Designing a minibinder for SirA

The target is the sporulation inhibitor of replication protein SirA, from Paenisporosarcina.

Target sequence: MRTYKIFHIKKAYQPFVLGREKMLQEILGRDNMQSNQDHNEMTYVCEKIDEEFIKQSLERKLSRLFSHNEQDMHKLLLEHPLKGSIQMKFEPYCVHVWCKGSHMLDLDLFAGFSDSSDCYMAFQQEEASFGWLKPIKVGSIHSFTEILDFA

Starting binder: HSYSKNGFFMFVIFTTPKGKELRGFLQLIDKDEDEALLNLVIIDENGEVILEDDEVRFIKEDGKYYLITSKGKKLELSDEVAEEIKRRLGL

The predicted pose of the binder on its target:
Amino acid sequence: MRTYKIFHIKKAYQPFVLGREKMLQEILGRDNMQSNQDHNEMTYVCEKIDEEFIKQSLERKLSRLFSHNEQDMHKLLLEHPLKGSIQMKFEPYCVHVWCKGSHMLDLDLFAGFSDSSDCYMAFQQEEASFGWLKPIKVGSIHSFTEILDFA
Amino acid sequence: HSYSKNGFFMFVIFTTPKGKELRGFLQLIDKDEDEALLNLVIIDENGEVILEDDEVRFIKEDGKYYLITSKGKKLELSDEVAEEIKRRLGL
Repeated sequence: MRTYKIFHIKKAYQPFVLGREKMLQEILGRDNMQSNQDHNEMTYVCEKIDEEFIKQSLERKLSRLFSHNEQDMHKLLLEHPLKGSIQMKFEPYCVHVWCKGSHMLDLDLFAGFSDSSDCYMAFQQEEASFGWLKPIKVGSIHSFTEILDFA
Repeated sequence: HSYSKNGFFMFVIFTTPKGKELRGFLQLIDKDEDEALLNLVIIDENGEVILEDDEVRFIKEDGKYYLITSKGKKLELSDEVAEEIKRRLGL
């Protein structure tokens, strides 16, 4: 099981977040945000989640491979017979994600967020890791083929 | 999986000679002022891991940036890609 919290960081705030992502992890990435100060910091640093855009983006990218069953207006369940499952819960400033199975699901999920903004950030709970969700297009595999061919 | 000690992760995309995209991630293991040690995972179109290498180095040599595998194979990075990796790692 891989668990994420996903936030949309305000673009103007990115320079202030650089080098402070661990501090944000302590405030934003915990399972339980209980203080008024934590909430105020979240709304100060973060944009609201565009829930409908994200749901539509995921449906475009994943609809052929997943059964889709919404039990609640702010929830999404995606199930793939071979790759595993993604469960999501949308809050105004945070998306909670529970992934099981293939890491391809995580990558497909994150592509859905990055289509709308370069400023989405995920905090993974199990490994205490974090990252910006915009993918880096490294380039042609021609330059990379030598890495893949030595196996 | 290798233990990740409060590291960054970055998604990466490669394009095959046939025009297909291979997806993966780089995960920070350790860094110093100019270099990083990374875990590289590449996943095929079926979700299977086709490469996992936890000794990949992000390093500058002779004015150019490279990813260097555990077996010494180098991938030269464009300036744009190298700058983005540096930005995300705080280098």

All structures and binding changes here are computed predictions, not experimental observations.

1. Q: True or false: changing the binder's F to L at position 14 and E to R at position 45 weakens binding. A: False; predicted binding barely shifts. On the first strand, F14 rests against the target's V138, I141 and F144, while the smaller leucine keeps only I141. Loop position 45 is marginal either way. The starting design remains the incumbent.

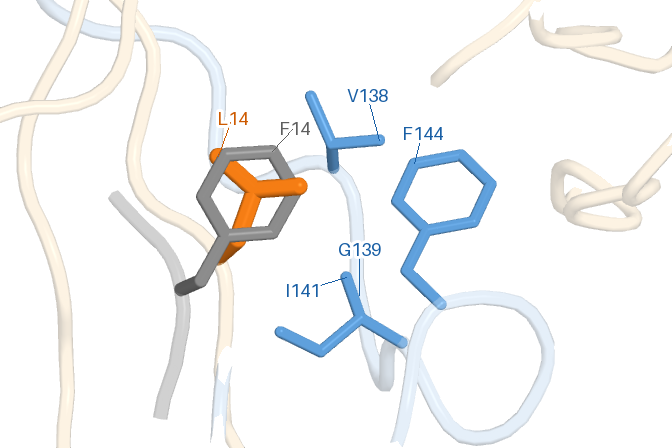
F to L at position 14 near target V138, I141 and F144, with the old side chain gray, the new orange and target residues blue. Dashes in these pictures mark polar contacts in a single prediction; some don't hold up in repeat predictions, and the text doesn't count them.

2. Q: Is a candidate with V to T at position 12, I to L at 13, K to E at 74 and L to Q at 75 likely to be stickier? A: No, likely far less sticky, and it is dropped. No reliable pose emerges, so the new contacts are unknown. Binder V12, I13 and L75 lie against target V138, P135 and F144 respectively, so added polarity or altered shape may disrupt this greasy surface.

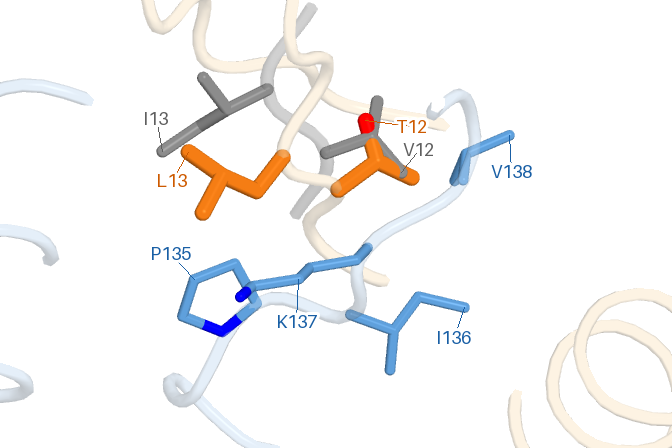
V to T at position 12 and I to L at 13, with target P135 through V138.

3. Q: Do F to W at position 14 and P to Y at 17 weaken or strengthen binding? A: Neither; the prediction is steady, and the incumbent stays. Tryptophan keeps target V138 and F144 but loses I141, while the loop tyrosine gives up proline's contact with target H142. Position 14 seems to accept hydrophobic side chains of different sizes.

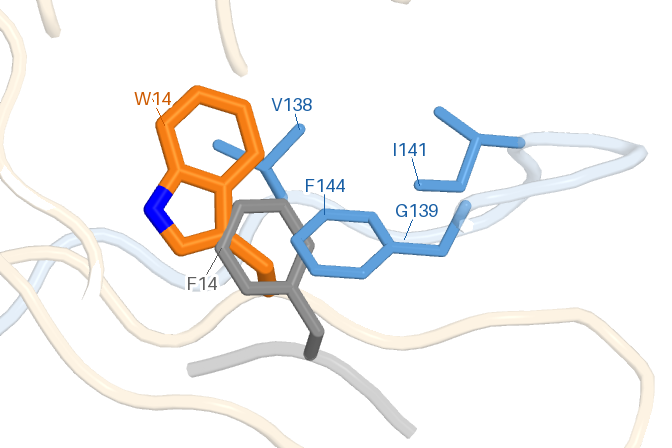
F to W at position 14, with target V138, I141 and F144.

4. Q: True or false: L to F at position 51 makes a weaker binder. A: False; computed binding hardly moves, and leucine stays. The ring, on the fourth strand, adds target I147 to the existing L148 contact, but contacts with target H142 and F144 slip elsewhere, perhaps offsetting this.

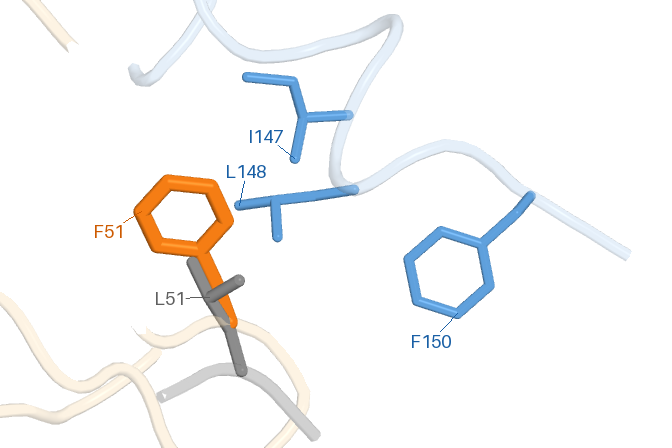
L to F at position 51, with target I147, L148 and F150.

5. Q: Is G to H at position 90 likely to make the binder stickier? A: Yes, likely stickier, and this becomes the incumbent. Glycine, in the binder's tail, has no lasting contact. Histidine lies against target G19 and hydrogen-bonds to E21, probably anchoring a loose end with a ring that can both pack and donate a hydrogen bond.

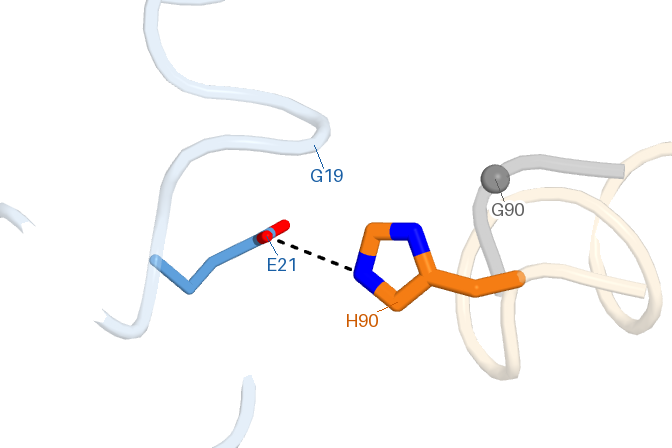
G to H at position 90, with target G19 and E21.

6. Q: Do V to F at position 81 and I to Y at 85 weaken or strengthen binding? A: They weaken predicted binding greatly and are discarded. On the binder's helix, F81 spreads from target V138 onto K137 and G139, and Y85 presses more closely on target I136. Yet binder T15 loses its backbone hydrogen bonds to target G139 and I141, suggesting that the added bulk pries the chains apart.

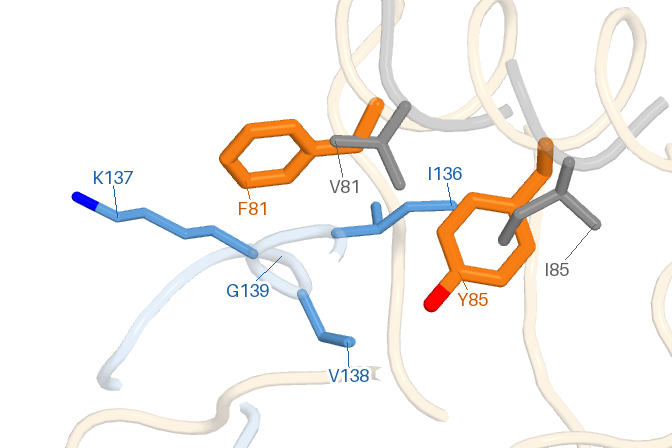
V to F at position 81 and I to Y at 85, with target I136 through G139.

7. Q: True or false: F to Y at position 11 with I to T at 43 weakens binding. A: False; predicted binding strengthens, and both carry forward. Tyrosine keeps phenylalanine's contacts with target L107, F110, A111 and P135. Threonine, on the third strand, keeps target M104 but loses L107. Binder F9 also reaches target Y4, but the contacts offer no clear explanation.

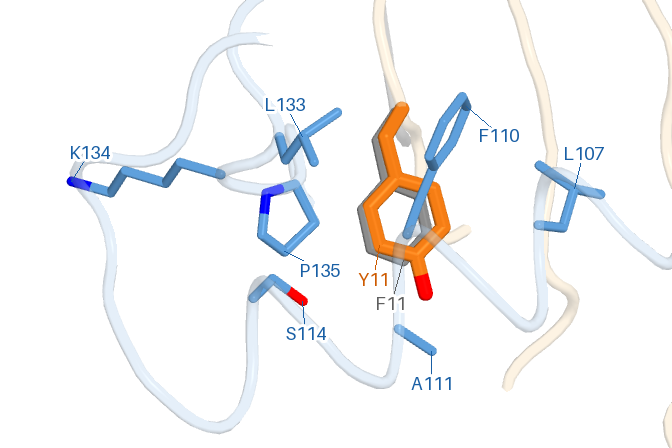
F to Y at position 11, with target L107, F110, A111 and P135.

8. Q: Are Y to R at position 11, R to F at 23, I to E at 50 and L to Q at 75 likely to make the binder stickier? A: No, likely much less sticky, so the incumbent stands. R11 adds hydrogen bonds to target S114 and L133 but puts charge in a largely nonpolar pocket. F23 forfeits arginine's salt bridge to target D108, E50 stays peripheral, and Q75 brings a polar group against target I141 and F144. The cost cannot be assigned to one substitution.

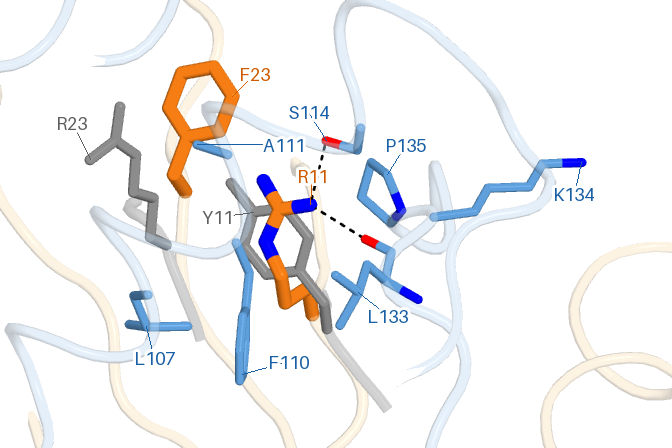
Y to R at position 11 and R to F at 23, with target L107, F110, S114 and L133.

9. Q: Do N to S at position 6 and I to V at 50 weaken or strengthen binding? A: Neither, by prediction, and neither is kept. Serine loses the loop asparagine's glancing contacts, while valine settles against target F150, which isoleucine only grazes. Both positions appear peripheral.

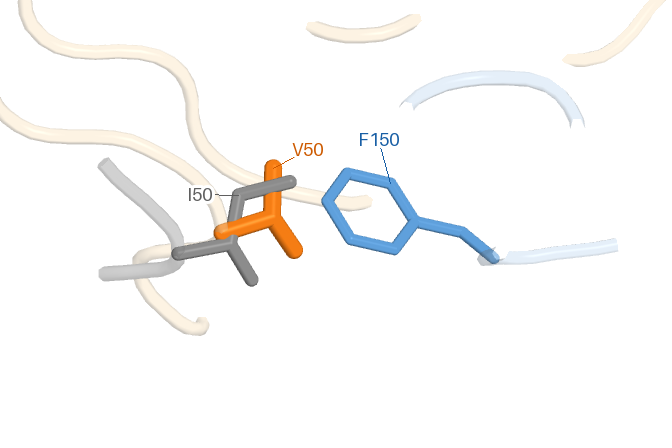
I to V at position 50, with target F150.

10. Q: True or false: E to D at position 76 with E to Q at 84 weakens binding. A: False; modelled binding is about level, leaving the incumbent in place. D76 merely brushes target H142. On the helix, Q84 meets target I136 as glutamate does, so that contact seems not to need a charge.

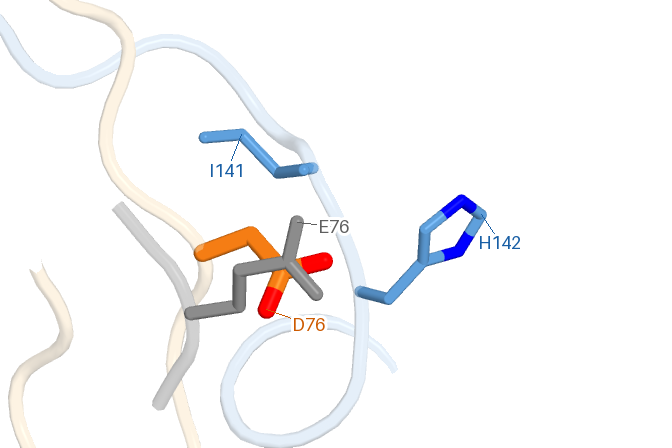
E to D at position 76, with target I141 and H142.

11. Q: Are P to K at position 17, F to N at 25, V to D at 41 and I to A at 42 likely to make the binder stickier? A: Yes, likely stickier, and all join the incumbent. K17 gains a hydrogen bond to target H142, and N25 adds target L107 to its F110 contact. D41, replacing a valine with no stable contact, hydrogen-bonds to target H103 and touches M104, which A42 just skims. These polar partnerships may outweigh binder R23's lost salt bridge to target D108.

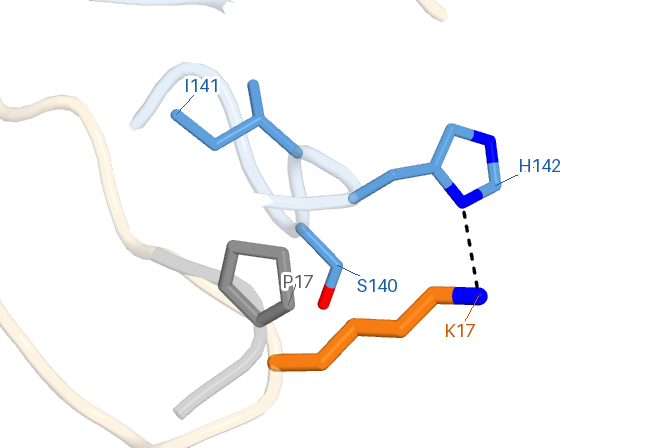
P to K at position 17, with target S140, I141 and H142 and the old binder overlaid on the new pose.

12. Q: Do F to I at position 8 and T to I at 15 weaken or strengthen binding? A: They strengthen predicted binding, giving a new incumbent. I8 retains contact with target F130. Where threonine only grazes the target, I15 leans on its K137 and forms backbone hydrogen bonds with V138 and S140. Isoleucine favors strands, so the pair may firm up the backbone pairing.

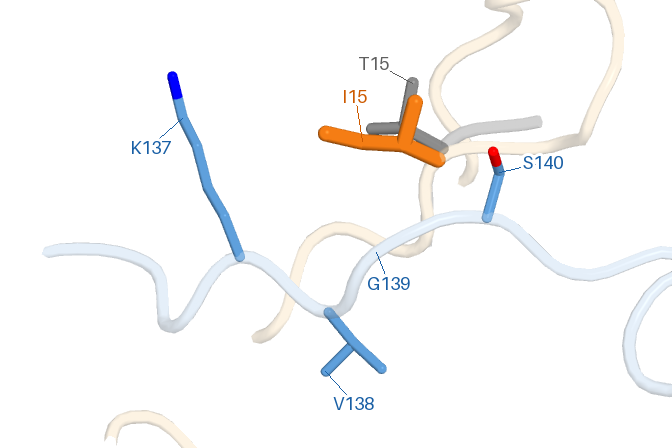
T to I at position 15, with target K137 through S140.

13. Q: True or false: R to K at position 87 with H to Y at 90 weakens binding. A: False; the prediction barely changes, and neither is adopted. Lysine preserves the contact with target L18. Tyrosine keeps the hydrogen bond to target E21 and extends to K22 and F130, though contacts with target H103 fade elsewhere. Either polar ring seems to serve.

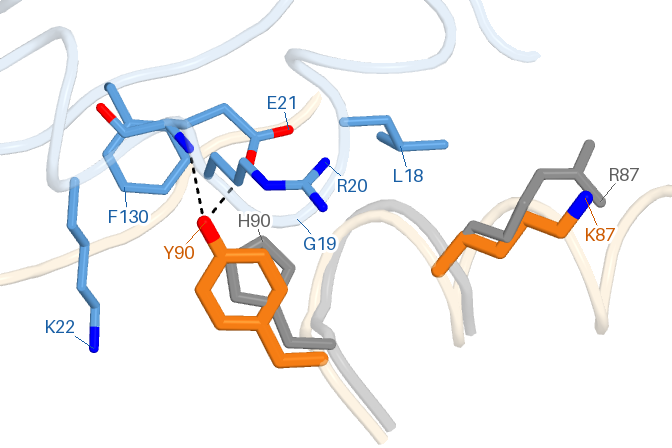
R to K at position 87 and H to Y at 90, with target L18, E21, K22 and F130.

14. Q: Are F to H at position 9 and F to E at 14 likely to make the binder stickier? A: No, likely far less sticky, and both are rejected. H9 loses target Y4, A122 and S129, and E14 loses target V138. Each gains hydrogen bonding to the target's backbone, but binder I15 loses its own. Polar groups probably fill these hydrophobic sites poorly.

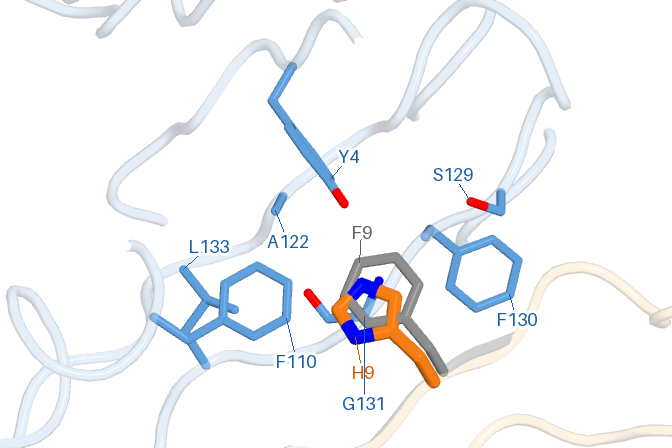
F to H at position 9, with target Y4, F110, A122, S129 and F130.

15. Q: Do R to N at position 23 and K to E at 73 weaken or strengthen binding? A: Neither; computed binding holds steady, as does the incumbent. N23, on the second strand, loses the hydrogen bond to target K61's backbone, and E73, on the sixth, leaves target I147. Those contacts appear dispensable.

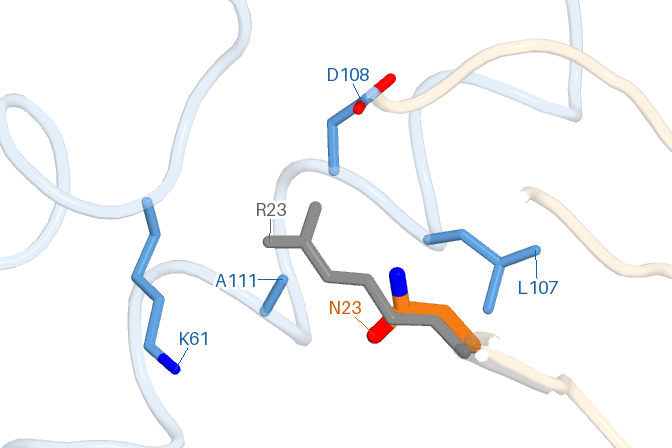
R to N at position 23, with target K61, L107, D108 and A111.

16. Q: True or false: K to P at position 17 makes a weaker binder. A: False; predicted binding is much the same, and lysine stays. Proline only skims target H142, where lysine makes firmer contact. This reversal suggests that K17 contributes little to the gain in candidate 11.

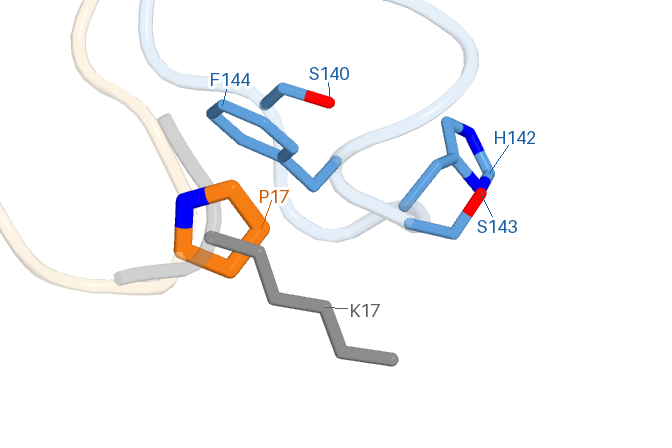
K to P at position 17, with target S140, H142 and F144.

Candidate 12 is the best design, with a confidently modelled interface and far stronger predicted binding than the start.

Final binder: HSYSKNGIFMYVIFITKKGKELRGNLQLIDKDEDEALLNLDATDENGEVILEDDEVRFIKEDGKYYLITSKGKKLELSDEVAEEIKRRLHL

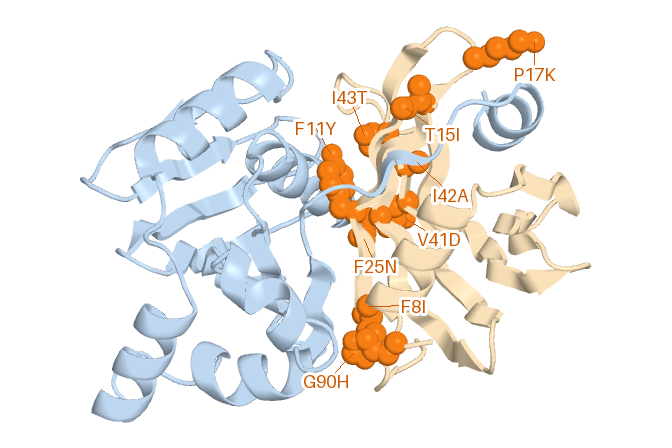
The final complex, with the target pale blue, the binder pale orange and side chains differing from the start as orange spheres.

The predictions favor a first binder strand whose backbone pairs with target F130, I136, V138 and S140. Along it, they favor aromatic rings at positions 9 and 11 near target F110, and hydrophobic side chains at 12 through 15. Binder L75 and a compact V81 cover the target's V138 and F144 patch.

At the edges, the clearest gain comes from a hydrogen-bonding ring at position 90, facing target E21. Binder D41, facing target H103, also belongs to a favored combination. Though tested only in groups, the changes to avoid are extra bulk at 81 and 85 and strongly polar or charged side chains at 9, 11, 14 and 75, especially where backbone pairing suffers.